# Editing a nanobody against a CENP-V/GFA domain protein

How can a binder complement a surface where acids and bases sit side by side, among small residues that leave the backbone exposed? A charge that suits one neighbor may repel the next. This was the problem posed by a site spanning helix, strands and loops on a CENP-V/GFA domain-containing protein from Paraperlucidibaca. All structures and binding effects described here were computed, not measured.

Target sequence: MTQHHAACRCGQVQIHFSQAPRFQLICHCQDCRAASGQAFLAGAFFAHESQAIIGRTRQESATGGSGKPKHSHFCAACGDFMYVEVCALPGVMAVNGAALQAPFVFTPEAHVWLSQALPEMPISDGLPTYAGPPPFALVKKAL

Starting nanobody: EVQLVESGGGLVQAGGSLRLSCVASGITISTRRMAWYRQPPGNERDWVATIFEDRTSYADSVKGRFTVSRDNAKNTLYLQMNSLEPEDTATYYCWDSQSRIWGQGTLVTVSS

Folding the sequences together gives this model.
Amino acid sequence: MTQHHAACRCGQVQIHFSQAPRFQLICHCQDCRAASGQAFLAGAFFAHESQAIIGRTRQESATGGSGKPKHSHFCAACGDFMYVEVCALPGVMAVNGAALQAPFVFTPEAHVWLSQALPEMPISDGLPTYAGPPPFALVKKAL
Amino acid sequence: EVQLVESGGGLVQAGGSLRLSCVASGITISTRRMAWYRQPPGNERDWVATIFEDRTSYADSVKGRFTVSRDNAKNTLYLQMNSLEPEDTATYYCWDSQSRIWGQGTLVTVSS
């Protein structure tokens, strides 16, 4: 059984995954930048049923670019961003790549929502880029 | 060095209003995800409100009564608290997501 885990920097929130992520991407949308507090979110999308969470999280909700709700989850103690649930993609959770622990290696497949990226954000990694949401070929892996 | 200093707390009657301030140094708040938290006496710290760019979000218990805002020229974060209730009694903290620095807090006491 493949096992991966994420943790906040204070260690009080731990999330264990029994499966590999369905896909990984870099999201430039304003909500993901706001939740992470950084230039973009490095997101690994795990099946929601594969997770076990230890510790207290708190939630912030917003309306995503699709018009459907997004629920961002943070460590209740230290405030670190842990994951977001995008209602437009039920069945998966987007885990903050910065919270994933070794030996996990973040391997993104695309940049999405570049229409909302910070000005002067050069992309030089050779990955596919999309102005809006991820293409269906990628998101079907969430099924 | 990042420093956050809250002020504006005090004793207020239920139904009243207060405005809290958080003056920041060592960071530029216009580029930061900033938040207000509160810690009721004898309880855990609870999230109140977050601001990033033009986006704000609020805990359900304060929606419609509290407003987070900022003045970028003064590098100051605000929390306008209206229709205060005794359960709003807490020490209020300002927080910066990137540095993860907390202020020392300002006490708000709401009497019935």

Numbering runs sequentially along each chain, without an antibody scheme. Every edit was to the binder, and each round was compared with the working design, the best so far.

## Round 1: R100Y

The predicted binding outcome for R100Y, relative to the starting design, was a loss. In CDR3, binder R100 had formed a salt bridge with target D80 while lying against the similarly charged target R9. Tyrosine removed both the attraction and the possible repulsion, and the variant could not be placed reliably.

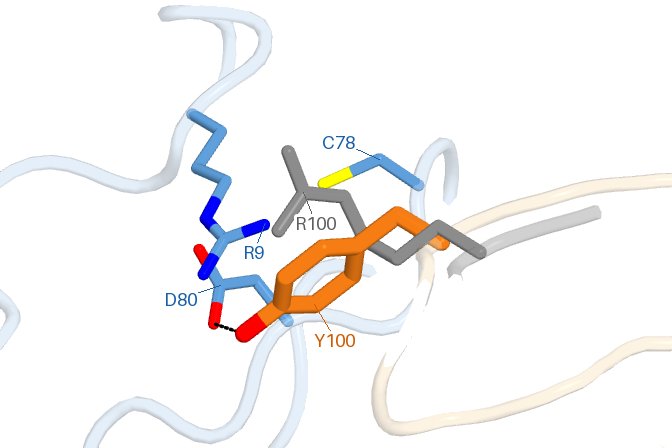
R100Y beside target R9, C78 and D80, with the old side chain gray, the new one orange and target residues blue. Dashes in these pictures mark polar contacts in a single prediction; the text counts only contacts that most of the models share.

## Round 2: R33D

With R33D made, the binder was predicted to bind worse. Binder R33, in CDR1, had paired with target E60, hydrogen-bonded to the backbone of target A34 and rested against target F74, close to the positive target R58. No dependable pose emerged for aspartate, which probably set acid against acid at E60.

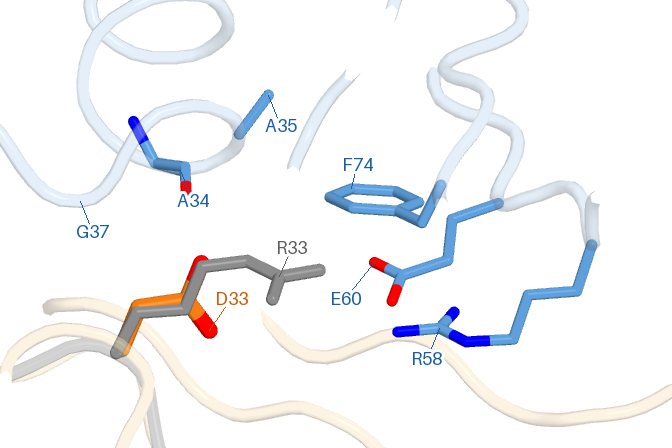
R33D laid onto the earlier design's pose, near target A34, R58, E60 and F74.

## Round 3: R100P

Given R100P, the variant was expected to fall short of the working design. Proline could not replace the salt bridge to target D80, and it also constrains the backbone. The binding geometry became uncertain.

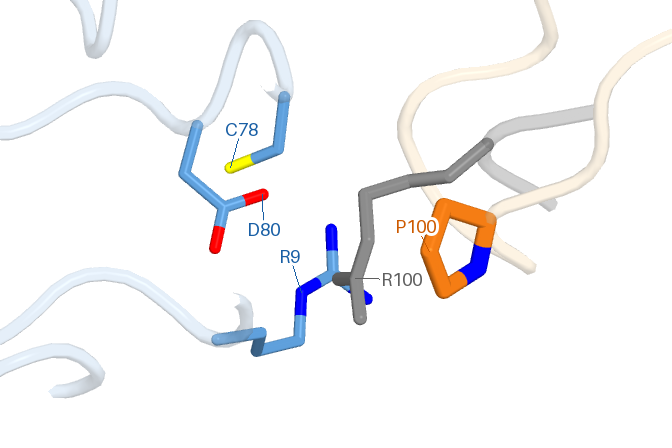
R100P with target R9, C78 and D80.

## Round 4: R100N

Put simply, R100N made the modelled binder stick less tightly. Asparagine is polar but short and neutral, and it too gave no trustworthy pose. Aromatic, cyclic and polar replacements had all lost ground, suggesting that the bridge to target D80 outweighed any repulsion from target R9.

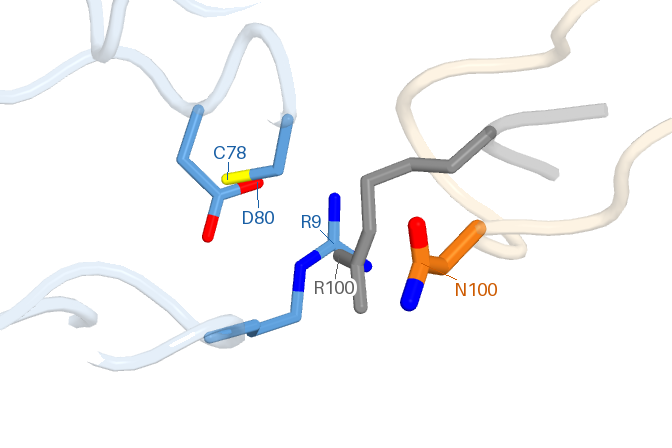
R100N with target R9, C78 and D80.

## Round 5: T50S+F52Y+S57W

Through T50S+F52Y+S57W, predicted affinity rose sharply, and this variant became the working design. All three positions lay in CDR2. Binder S50 kept threonine's hydrogen bond to target E60. Binder Y52 touched target R33 as well as A34, which phenylalanine had already reached. Binder W57 traded serine's hydrogen bond to target E60 for packing against that residue.

Elsewhere, binder R55 gained contact with target A34, while binder Y37 lost its hydrogen bond to target R58. Broader aromatic coverage plausibly helped, but this round alone could not apportion credit.

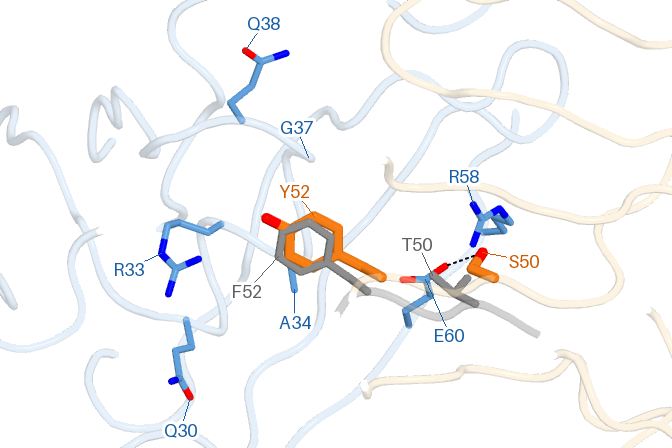
F52Y and T50S among target Q30, R33, A34, R58 and E60.

## Round 6: W95H

For W95H, the computed outcome was a gain in binding, and the edit was carried forward. Binder W95, in CDR3, had rested on target G79, whereas histidine only grazed target C78. Meanwhile, binder Y37 recovered its hydrogen bond to target R58. The smaller ring may have let neighboring residues settle more comfortably.

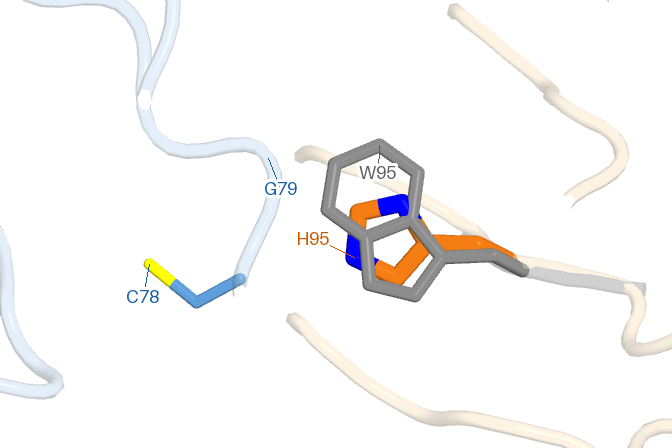
W95H beside target C78 and G79.

## Round 7: R33Y+S50G+Y52L

Once R33Y+S50G+Y52L was introduced, the binder was predicted to bind far worse. Binder R33, by now also reaching target A35 and G37, had supplied a salt bridge to target E60, and binder S50 a hydrogen bond. The edits removed that charge and hydroxyl, along with the ring covering target R33 and A34. No reliable pose remained, and no single edit could be blamed.

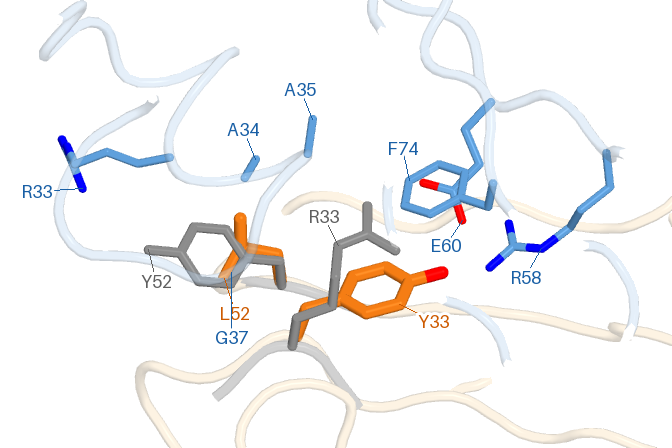
R33Y and Y52L laid onto the earlier design's pose, near target R33, A34, E60 and F74.

## Round 8: W57S

The W57S variant was expected to fall far short of the working design. Binder W57 had lain against target E60 and hydrogen-bonded to the backbone of target S61. Serine restored its original bond to E60, but binder R33 lost a backbone hydrogen bond to target A35, and binder R55 left target A34.

This reversion isolated tryptophan's value. Its indole offers both a broad face and a hydrogen-bond donor, which apparently suited this strand better than a small hydroxyl.

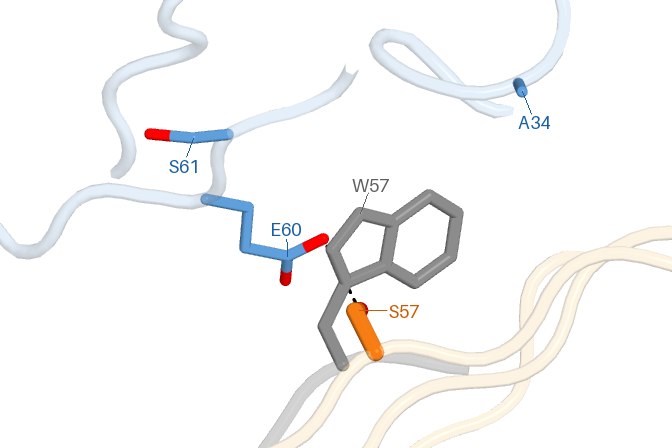
W57S with target A34, E60 and S61.

## Round 9: R55Q+W57F+R100E

In short, R55Q+W57F+R100E made the modelled binder hold much less tightly, and its placement was unresolved. Glutamine removed the charge that CDR2's R55 had paired with target D31. Phenylalanine lacked a donor for the backbone of target S61, and glutamate put an acid where arginine had met target D80. Any of these could have contributed.

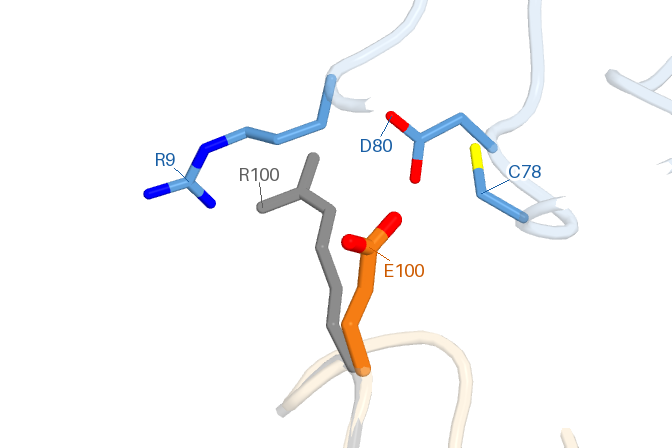
R100E laid onto the earlier design's pose, beside target R9, C78 and D80.

## Round 10: S50T+E53S+Q98F

With S50T+E53S+Q98F, predicted affinity fell steeply. Binder T50 kept the hydrogen bond to target E60 and added packing there. In CDR2, binder E53 had brushed target R33, while serine made no steady contact. In CDR3, binder F98 pressed against target G37, which glutamine had only skimmed.

Binder W47 gained a backbone hydrogen bond with target A76, but binder R33 drew away from target A35, R58 and F74. These mixed changes singled out no cause.

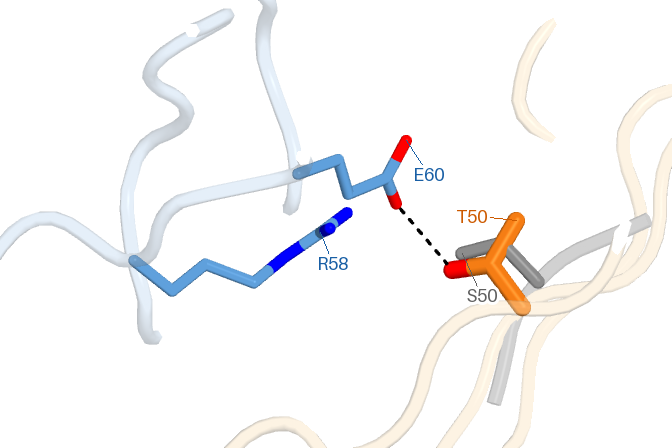
S50T beside target R58 and E60.

## Round 11: Q98W

The predicted result of Q98W was a large loss in binding. Tryptophan replaced a faint touch on target G37 with packing against target Q38, A39 and L118. Binder Y37 also reached target G79, while binder R33 withdrew from target A35 and R58. The contacts did not clearly explain the loss, though both aromatics tried at position 98 had added packing in poorer designs.

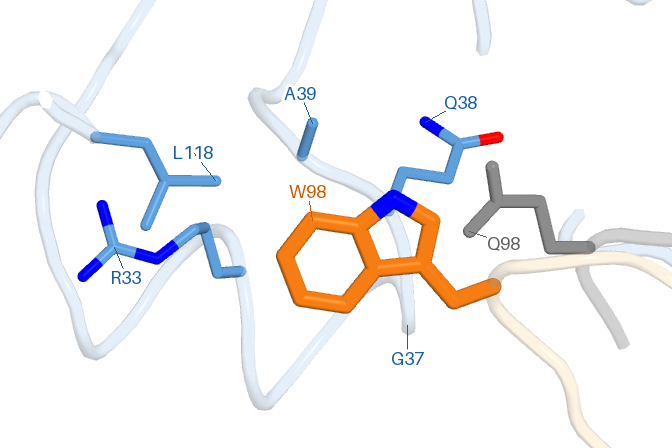
Q98W among target G37, Q38, A39 and L118.

## Round 12: R55P

When R55P was made, the model had the binder binding much worse, with no convincing pose. Binder R55 had bridged to target D31 and leaned on target A34. Proline lacks the charge and reach for that role, and may also have distorted CDR2.

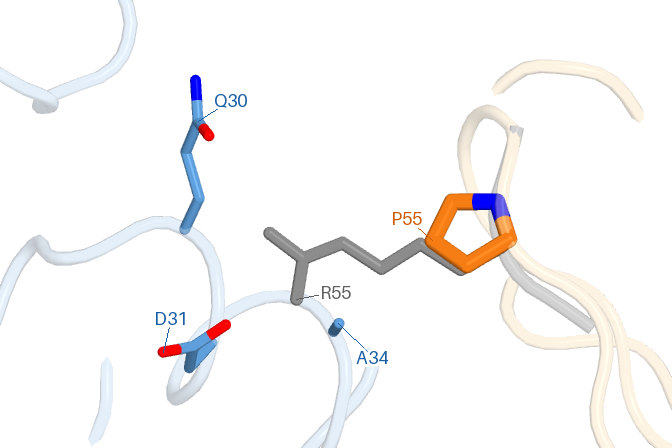
R55P laid onto the earlier design's pose, near target Q30, D31 and A34.

## Round 13: H95Y

Given H95Y, binding was expected to drop well below that of the working design. Yet tyrosine hydrogen-bonded to the backbone of target C78, which histidine had scarcely touched. Histidine had now outperformed both tryptophan and tyrosine, hinting that a compact ring mattered more here than added contact.

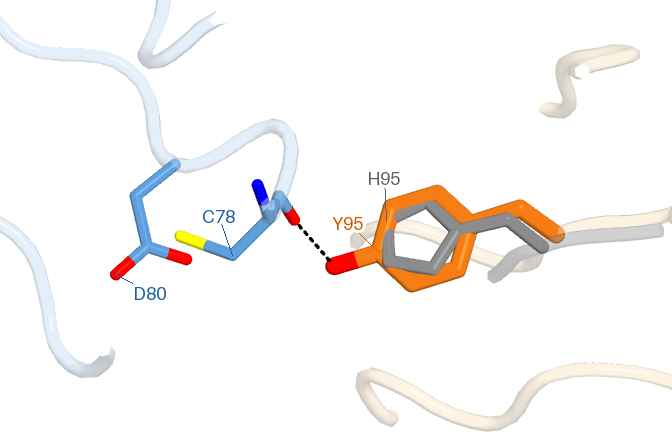
H95Y beside target C78 and D80.

## Round 14: S50D

Put simply, S50D left the modelled binder far less able to stick. Binder S50 had hydrogen-bonded to target E60. Aspartate replaced its hydroxyl with a negative charge, probably repelling that glutamate, and no credible pose was found.

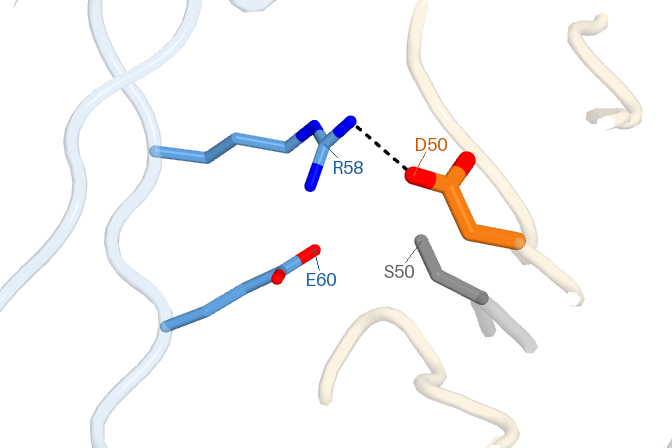
S50D beside target R58 and E60.

## Round 15: R33K

Through R33K, computed affinity rose, and the variant became the working design. Lysine kept the salt bridge to target E60, the backbone hydrogen bond to target A34 and contact with target G37. It gave up target A35 and F74 and no longer sat close to target R58. In CDR2, binder Y52 gained a hydrogen bond to target R33, and binder E53 packed against and hydrogen-bonded to target Q30.

Unlike aspartate or tyrosine, lysine preserved the positive charge, and its slimmer tip may have fitted better. Distance from target R58 was unlikely to be the whole explanation, since poorer variants had achieved that too.

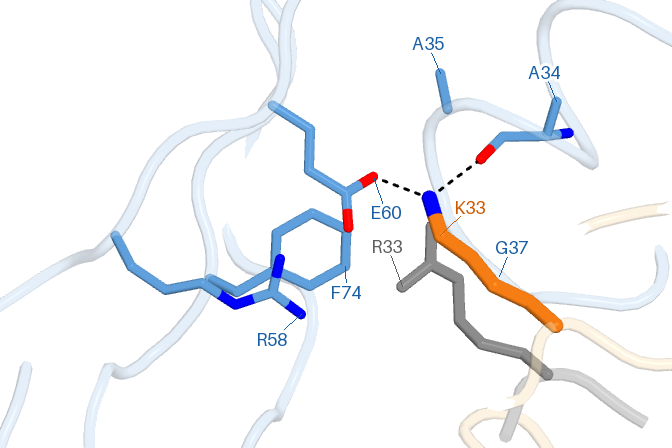
R33K among target A34, A35, G37, R58, E60 and F74.

## Round 16: Y52P

For Y52P, the predicted binding outcome was a heavy loss. Binder Y52 had covered target R33 and A34 and hydrogen-bonded to the former. Proline offered neither an aromatic face nor a hydroxyl, which may explain why the complex could not be modelled with confidence.

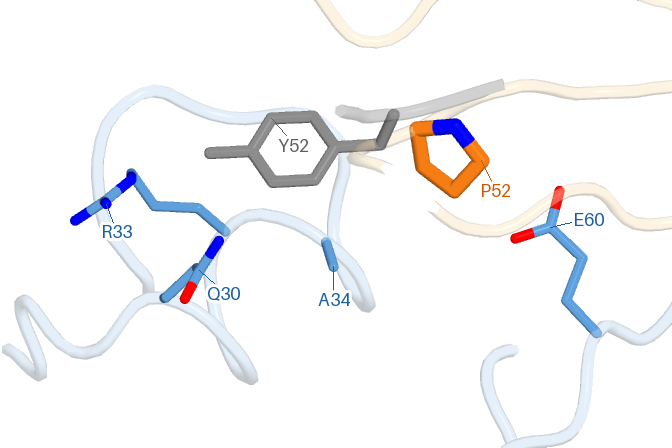
Y52P laid onto the earlier design's pose, near target Q30, R33, A34 and E60.

## Round 17: S50K+R55I+R100N

With S50K+R55I+R100N in place, the binder was predicted to bind far worse, and its pose was uncertain. The edits removed the arginines pairing with target D31 and D80, and put a long lysine where serine had bonded to target E60. R100N had already been unfavorable alone, but the separate effects here were unknown.

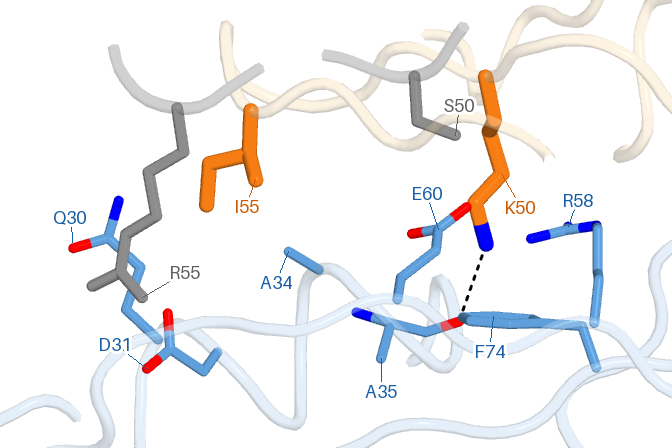
R55I and S50K near target D31, A34, R58 and E60.

## What the predictions favor at this site

The best design carried R33K+T50S+F52Y+S57W+W95H. It had a confidently modelled interface and was predicted to bind far better than the start.

Final nanobody: EVQLVESGGGLVQAGGSLRLSCVASGITISTRKMAWYRQPPGNERDWVASIYEDRTWYADSVKGRFTVSRDNAKNTLYLQMNSLEPEDTATYYCHDSQSRIWGQGTLVTVSS

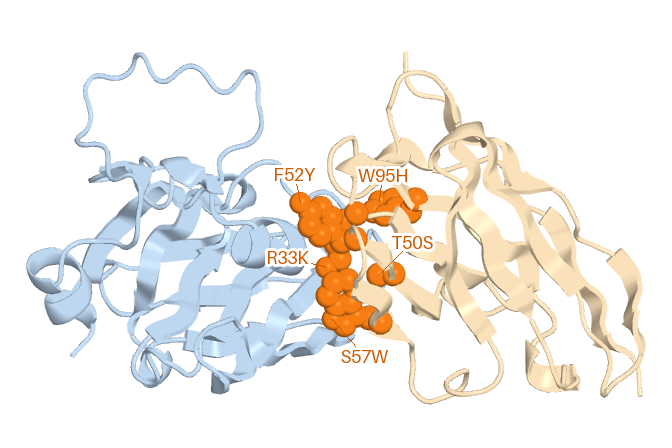
The final complex, with the target pale blue, the binder pale orange and side chains that differ from the start as orange spheres.

The predictions favored positive charges facing the target's acids: binder K33 for E60, R55 for D31 and R100 for D80. Around target E60, they also favored a small hydroxyl at binder position 50 and tryptophan at 57, which reached the S61 backbone. Binder Y52 suited the helix at target R33 and A34, and compact H95 suited the loop at target C78 and G79. Framework contacts, never edited, completed the interface: binder E44 and D46 paired with target R56, while binder Y37 and W47 met target R58.

The predictions argued against acids at binder positions 33 and 50, prolines at 52, 55 and 100, and large aromatics at 95 and 98. Extra contact alone was a poor guide to modelled binding, and the best design kept its salt bridges while matching side-chain size to each position.